# Antibody Fv design against a Pseudomonadota excisionase

Target excisionase: MIRWLTISKFAAESGYSEKAIRRKIEDRIWAEGRIWRKAPDGRILISTEGYEEWVERGGVLKRIQPRVSKSRE

Starting Fv, numbered sequentially along each chain: VH: EVQLVESGGGLVQPGGSLRLSCAASGFTISHYIMHWVRQATGKGLEWVSGIKIFGSISYPDSVKGRFTISRENAKNSLYLQMNSLRAGDTAVYYCARVQLAPDGGVIGMAVWGQGTTVTVSS VL: DIQMTQSPSTLSASVGDRVTITCRASQSIYSVLAWYQQKPGKAPKLLIYKASNLQSGVPSRFSGSGSGTEFTLTISSLQPDDFATYYCKQSYSGYTFGQGTKVEIK

All structures and binding effects described here were computed, not measured.

## Step 1: VH F54L, VH G105V, VL V32L

The first template, the design to which substitutions were applied, was the starting Fv. It had no reliable pose, so no contacts could be assigned to VH F54 (CDR-H2), VH G105 (CDR-H3) or VL V32 (CDR-L1). With all three replaced by aliphatic residues, predicted binding was essentially unchanged. The variant also lacked a dependable pose, and the template was kept.

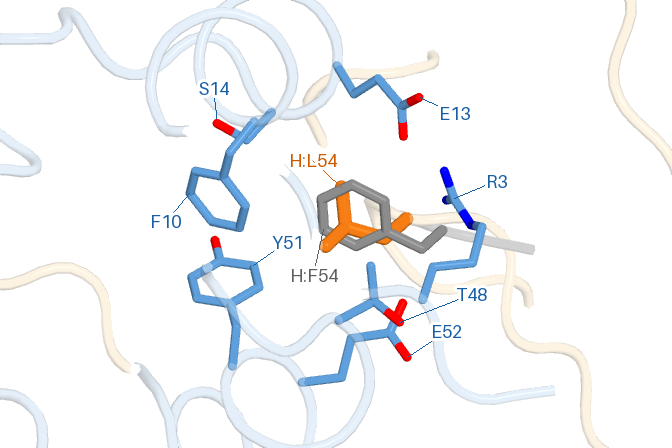
VH F54L near target F10, Y51 and E52, with the old side chain gray, the new one orange and target residues blue. Each close-up shows one of several predicted models, with close polar atoms joined by dashes; the text follows the consensus of the predictions, so the two can differ.

## Step 2: VH H31R, I33V, D103G

H31R and I33V altered CDR-H1, and D103G removed a negative charge from CDR-H3. None of the old residues had known partners. Predicted binding was reduced. The pose remained uncertain, leaving no structural explanation.

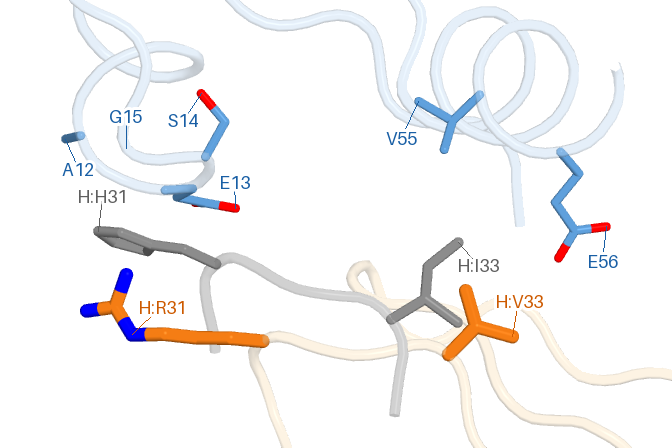
VH H31R and I33V with target E13, S14, V55 and E56.

## Step 3: VH F54L, G105V

The two VH substitutions of step 1 were tried without VL V32L, on the same unplaced template. This pair reduced predicted binding. The comparison with step 1 hinted that leucine was helpful at VL 32, although neither variant docked reliably.

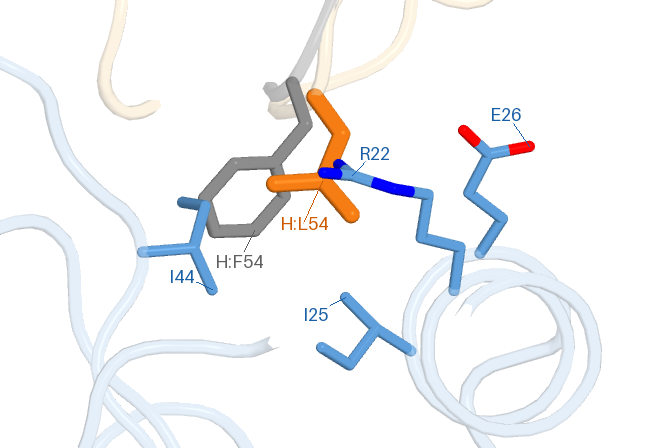
VH F54L with target R22, I25, E26 and I44, the old binder superimposed on the new pose.

## Step 4: VH I33L, S56D, D103E

Conservative changes in CDR-H1 (I33L) and CDR-H3 (D103E) accompanied an added acid in CDR-H2 (S56D), all at positions with undefined contacts. Predicted binding stayed about level. No clear pose emerged, and the template stood.

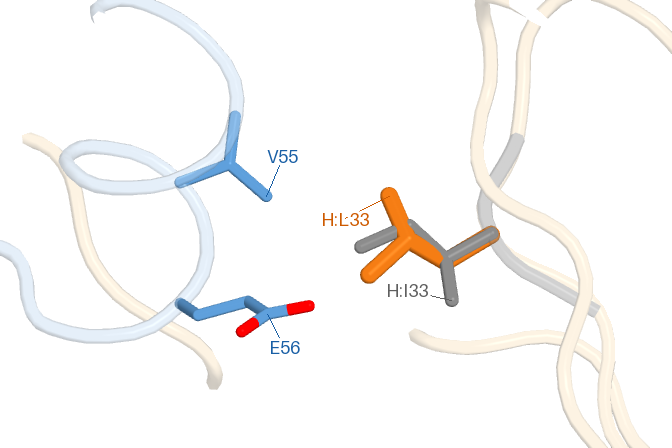
VH I33L beside target V55 and E56.

## Step 5: VH F54L, VL S93D

VH F54L was paired with an aspartate in place of VL S93 in CDR-L3. Neither old residue had an established contact. The result was reduced predicted binding, again without a pose firm enough to interpret.

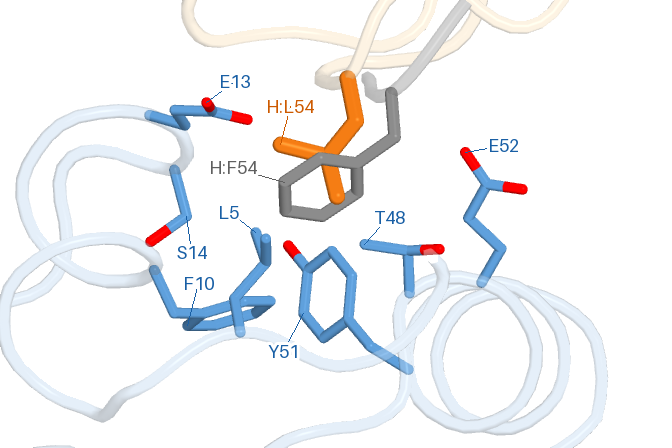
VH F54L among target L5, F10, Y51 and E52.

## Step 6: VH K52Y, P102F

Aromatic rings replaced K52 in CDR-H2 and P102 in CDR-H3, whose partners were likewise unknown. Predicted binding improved, and this variant became the template.

It was the first design with a credible pose. VH Y52 lay against target E52 and E56, one helical turn apart, and hydrogen-bonded to E56. VH F102 rested on target K24 and I29. The rings probably anchored two loops on separate patches, but their individual contributions were not separated.

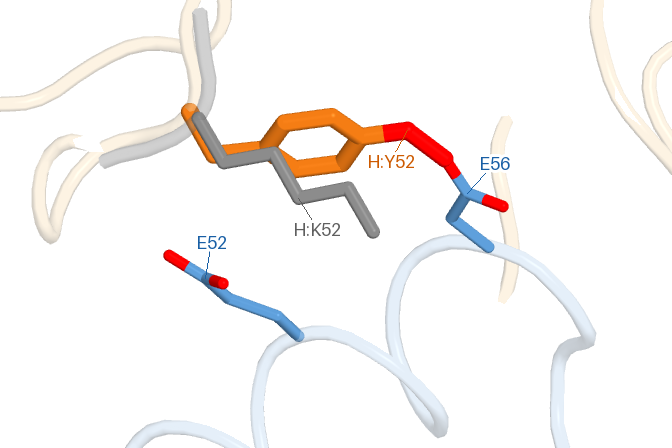
VH K52Y with target E52 and E56.

## Step 7: VH H31N, VH V106A, VL V32L

VH H31 had contacted target S14 and G15. VH V106, in CDR-H3, had packed against target V55 and shared a main-chain hydrogen bond with it, while VL V32 only grazed target E56 and V60. The three substitutions together improved predicted binding and were carried forward.

The pose shifted. VH A106 kept its hold on V55 and also met E56, VL L32 reached R57 and V60, and VH N31 made no lasting contact. VH D103 gained a backbone hydrogen bond to target K24 and VL Y95 settled against E56, while VH I53 left S14 and VH L100 left V55. A smaller residue at VH 106 and a longer one at VL 32 may have seated the Fv better on the helix ending at R57.

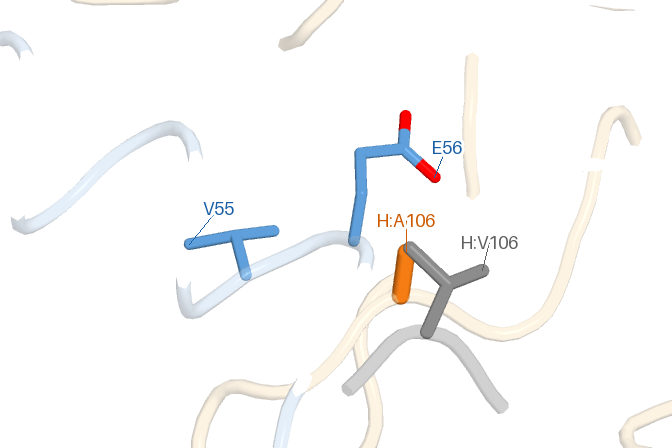
VH V106A with target V55 and E56.

## Step 8: VH Y52I, VL L32V

VH Y52 had covered target E52 and E56, hydrogen-bonding to the latter, and VL L32 had contacted target R57 and V60. Both became shorter, beta-branched residues. Predicted binding was greatly reduced, and the pose was no longer reliable. Lost reach at one or both positions was a plausible cause.

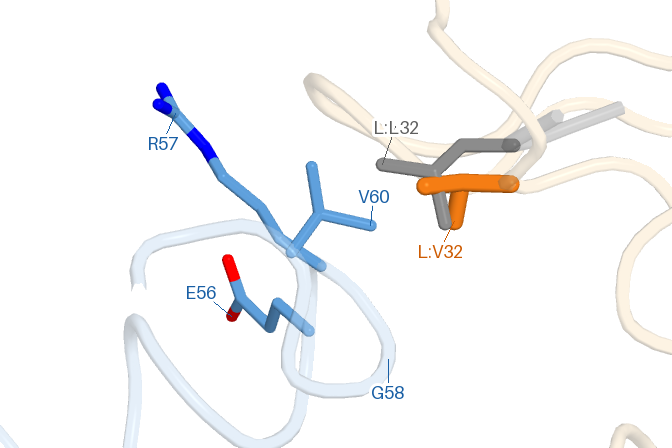
VL L32V near target R57 and V60.

## Step 9: VH S30R, VH S58K, VH G105V, VL Y95L

VH S30 (CDR-H1) and S58 (CDR-H2) had no consistent contacts, and VH G105 only brushed target W54 and V55. VL Y95 (CDR-L3) had packed against and hydrogen-bonded to target E56. With the four substitutions, predicted binding was improved, giving a new template.

VH V105 now packed against target W54 and G58, supplying nonpolar surface that glycine lacked. VH R30 lightly touched target E13, whereas VH K58 and VL L95 had no stable partners. The valine was the most visible gain, though the added positive charges may also have suited the nearby target glutamates. The VL Y95 hydrogen bond was dispensable in this combination.

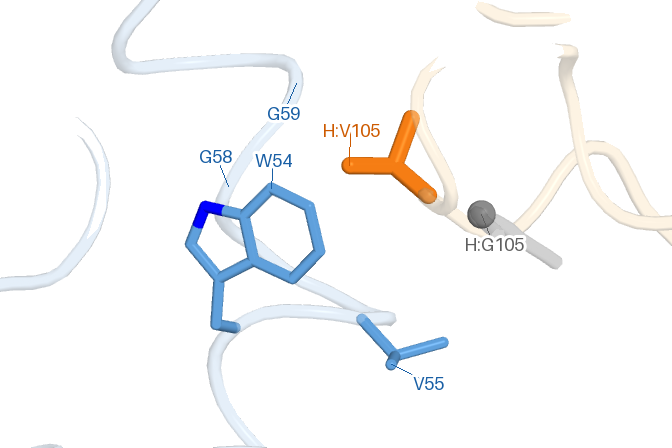
VH G105V with target W54, V55, G58 and G59.

## Step 10: VH Y52K, V105G

Two positions returned to their starting residues: VH Y52, which lay on target E52 and E56, and VH V105, which lay on target W54 and G58. Predicted binding was sharply reduced, and the Fv could not be placed with confidence. Lysine might seem a natural partner for two glutamates, but any attraction apparently failed to make up for the packing removed at both sites.

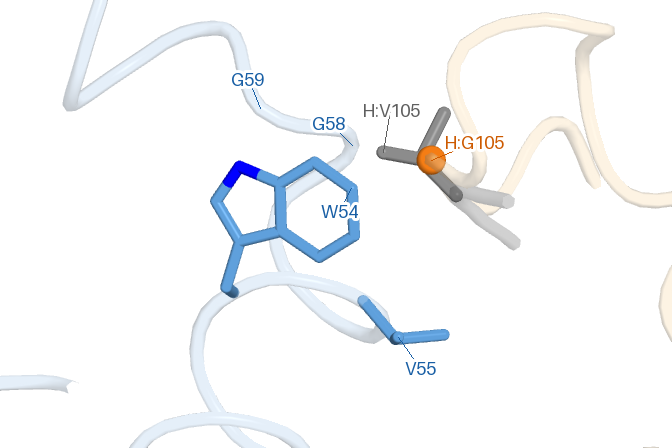
VH V105G with target W54, V55, G58 and G59.

## Step 11: VH G104E, VL Y92E

VH G104, in CDR-H3, had skimmed target Y16, W54 and V55. VL Y92, in CDR-L3, had packed against target R57 and formed a backbone hydrogen bond with it. Introducing both glutamates greatly reduced predicted binding and left no trustworthy pose. VH E104 may have crowded a largely nonpolar patch, and VL E92 gave up a ring that could lie along the arginine.

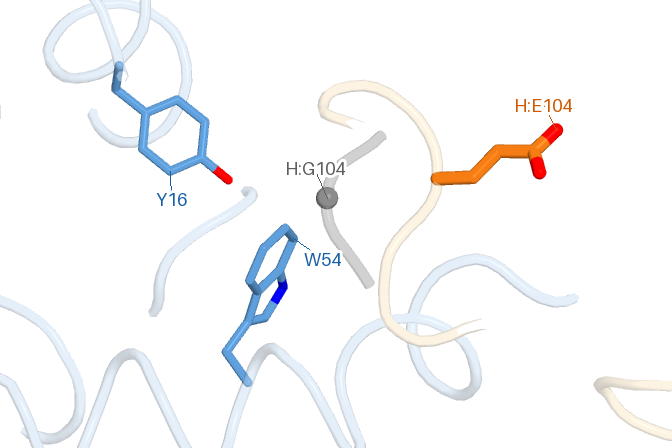
VH G104E with target Y16 and W54, the variant superimposed on the earlier design's pose.

## Step 12: VH Y52V, VL S31P

Valine replaced VH Y52 on target E52 and E56, and proline replaced VL S31, which had marginal contact with target V60 from CDR-L1. A large reduction in predicted binding followed.

VH V52 still touched both glutamates, without the hydrogen bond, and VL P31 lost steady contact. The pose moved, separating VH F54 from target L5 and VL L32 from V60. New hydrogen bonds from VH R30 and VL K50 to the target backbone at E13 and G58 did not compensate, nor did VH I53 meeting Y51. The valine may have been too short, or the proline may have distorted its loop.

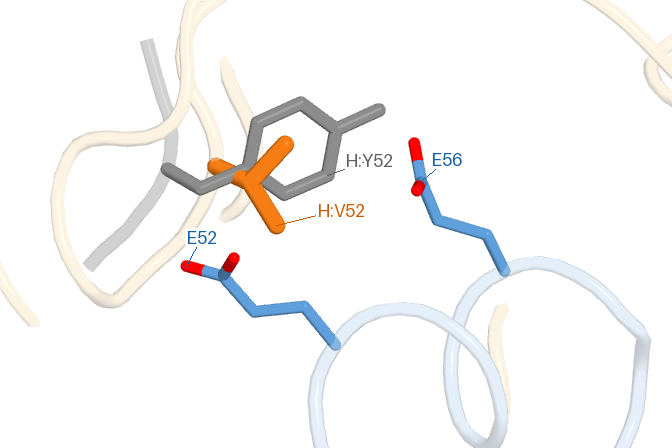
VH Y52V with target E52 and E56.

## Step 13: VH Y52M, VH F54Y, VL Y30F, VL Y92G

Four aromatic residues changed. VH Y52 had spanned target E52 and E56, and VH F54 had occupied a pocket lined by target L5, F10, E13, S14, T48 and Y51. VL Y30 (CDR-L1) had rested on target V60, and VL Y92 on R57. Predicted binding was heavily reduced, with no convincing pose. An extra hydroxyl in the pocket and the loss of the ring against R57 were both possible causes, but neither was tested alone.

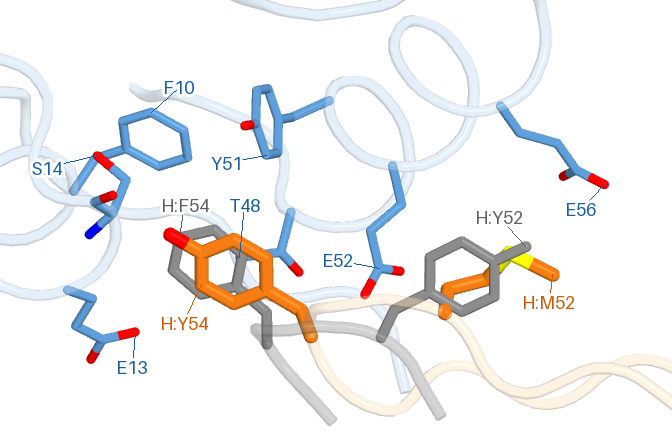
VH F54Y and Y52M with target F10, Y51, E52 and E56.

## Step 14: VH G55D, D103A, A106G

G55, in CDR-H2, had just touched target E52. D103 had a backbone hydrogen bond to target K24, and A106 had packing and a main-chain hydrogen bond with target V55. The variant showed greatly reduced predicted binding and no settled pose. An aspartate beside E52 could have been repelled or strained the loop, while glycine at VH 106 removed a methyl group and probably loosened CDR-H3.

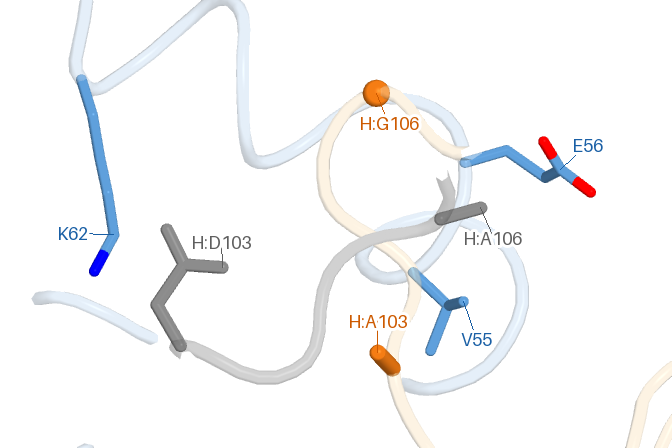
VH D103A and A106G with target V55, E56 and K62, the variant superimposed on the earlier design's pose.

## Step 15: VH D103G, V105G

Glycines replaced D103, with its backbone hydrogen bond to target K24, and V105, with its packing against target W54 and G58. This reduced predicted binding by a wide margin. VH G103 preserved the hydrogen bond, but VH G105 only grazed W54 and V55. The missing valine was the clearest structural loss, although three consecutive glycines may also have made CDR-H3 too flexible.

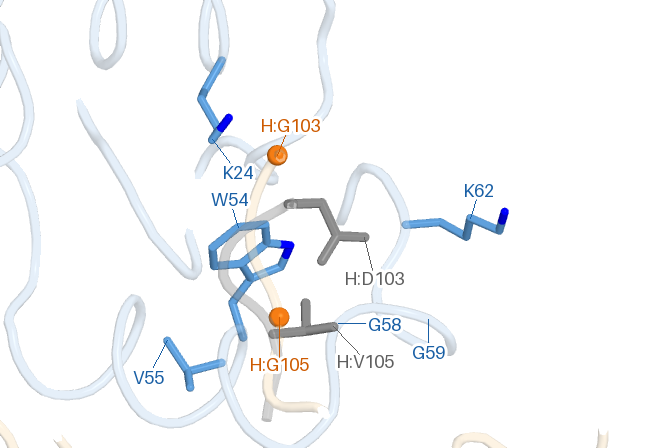
VH D103G and V105G with target K24, W54, V55 and G58.

## Step 16: VH Y52M, F54M

Methionines replaced Y52, on target E52 and E56, and F54, in the pocket around target F10 and Y51. Predicted binding was improved, and the variant took over as the template.

VH M52 packed against both glutamates without the tyrosine's hydrogen bond. VH M54 lost target L5 but kept the rest of the pocket and the backbone hydrogen bond to E52, which it now also packed against. Between them, VH I53 gained contacts with target Y51, E52 and V55. The flexible side chains probably let CDR-H2 fit the helix more closely. This also suggested that Y52M was not, by itself, responsible for the loss in step 13.

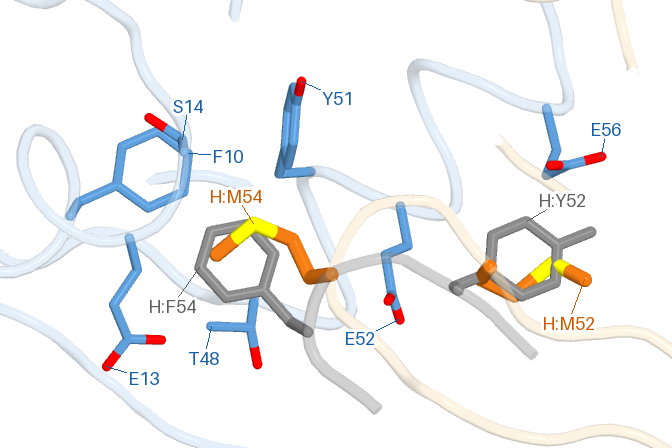
VH F54M and Y52M with target F10, Y51, E52 and E56.

## Step 17: VH M54L, D103G

M54 had contacted target F10, E13, S14, T48, Y51 and E52, while D103 now only brushed target Y16, K24 and W54. Predicted binding was reduced for this pair, and the template was retained. VH G103 kept the same light contacts, but VH L54 no longer reached F10 or E13. Leucine probably filled the pocket less fully, though an effect of the glycine could not be excluded.

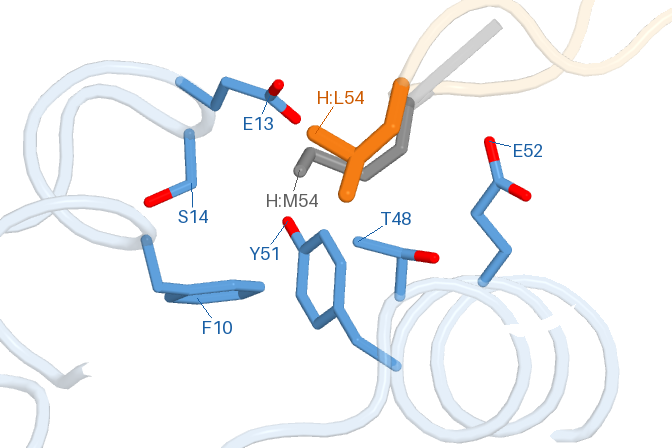
VH M54L with target F10, E13, S14, T48, Y51 and E52.

## Step 18: VH G55R, V105W

G55 had formed a backbone hydrogen bond with target E52, and V105 had sat against target W54 and G58. Enlarging both strongly reduced predicted binding.

VH R55 lost the hydrogen bond and hardly touched E52, and VH W105 lay against target V55 and P66 instead. VH I53 lost its packing on Y51, E52 and V55, although VH R30 gained a hydrogen bond to the backbone of target A12. The added bulk probably disrupted the close fit. Both acidic and basic replacements of VH G55 had now appeared in poor variants, suggesting a need for glycine's size or flexibility.

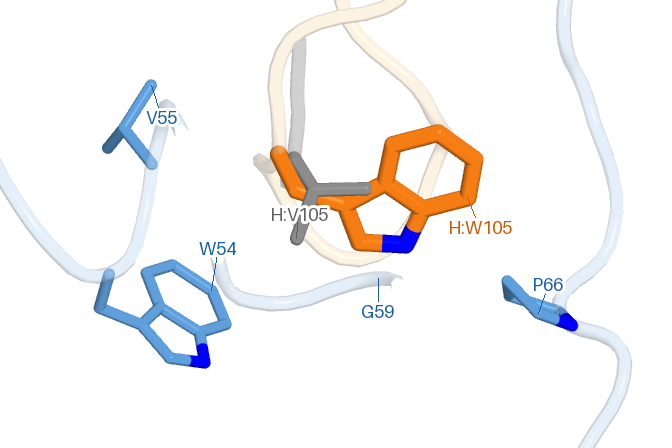
VH V105W with target W54, V55, G59 and P66, the old binder superimposed on the new pose.

## Final design and target preferences

The best design was the template from step 16: VH: EVQLVESGGGLVQPGGSLRLSCAASGFTIRNYIMHWVRQATGKGLEWVSGIMIMGSIKYPDSVKGRFTISRENAKNSLYLQMNSLRAGDTAVYYCARVQLAFDGVAIGMAVWGQGTTVTVSS VL: DIQMTQSPSTLSASVGDRVTITCRASQSIYSLLAWYQQKPGKAPKLLIYKASNLQSGVPSRFSGSGSGTEFTLTISSLQPDDFATYYCKQSYSGLTFGQGTKVEIK

It carried VH S30R, H31N, K52M, F54M, S58K, P102F, G105V and V106A, with VL V32L and Y95L. Predicted binding was greatly improved over the start, and the modelled interface was moderately confident.

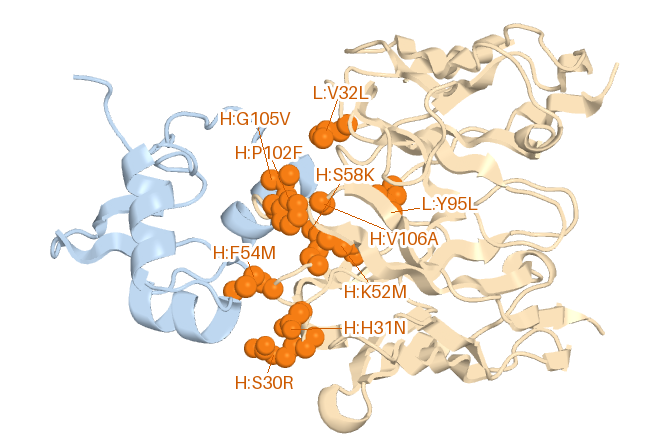
The final complex, with the target pale blue, the Fv pale orange and side chains that differ from the start as orange spheres.

The predictions favored close packing along the target helix from T48 to R57, supported by backbone hydrogen bonds. CDR-H2 carried much of the interface. It did best with a long, uncharged side chain at VH 52, across target E52 and E56, and methionine at VH 54, in the pocket by target F10 and Y51. VH I53 added packing, while VH G55 and S56 hydrogen-bonded to target E52.

In CDR-H3, the predictions favored compact nonpolar residues: valine at VH 105 against target W54 and G58, and alanine at VH 106 against target V55. VL L32 and Y92 covered target R57, and VL Y30 covered V60.

Features to avoid, all inferred from combined substitutions, were lysine or beta-branched residues at VH 52, charged replacements for VH G55 or G104, glycine or tryptophan at VH 105, and loss of the ring at VL 92.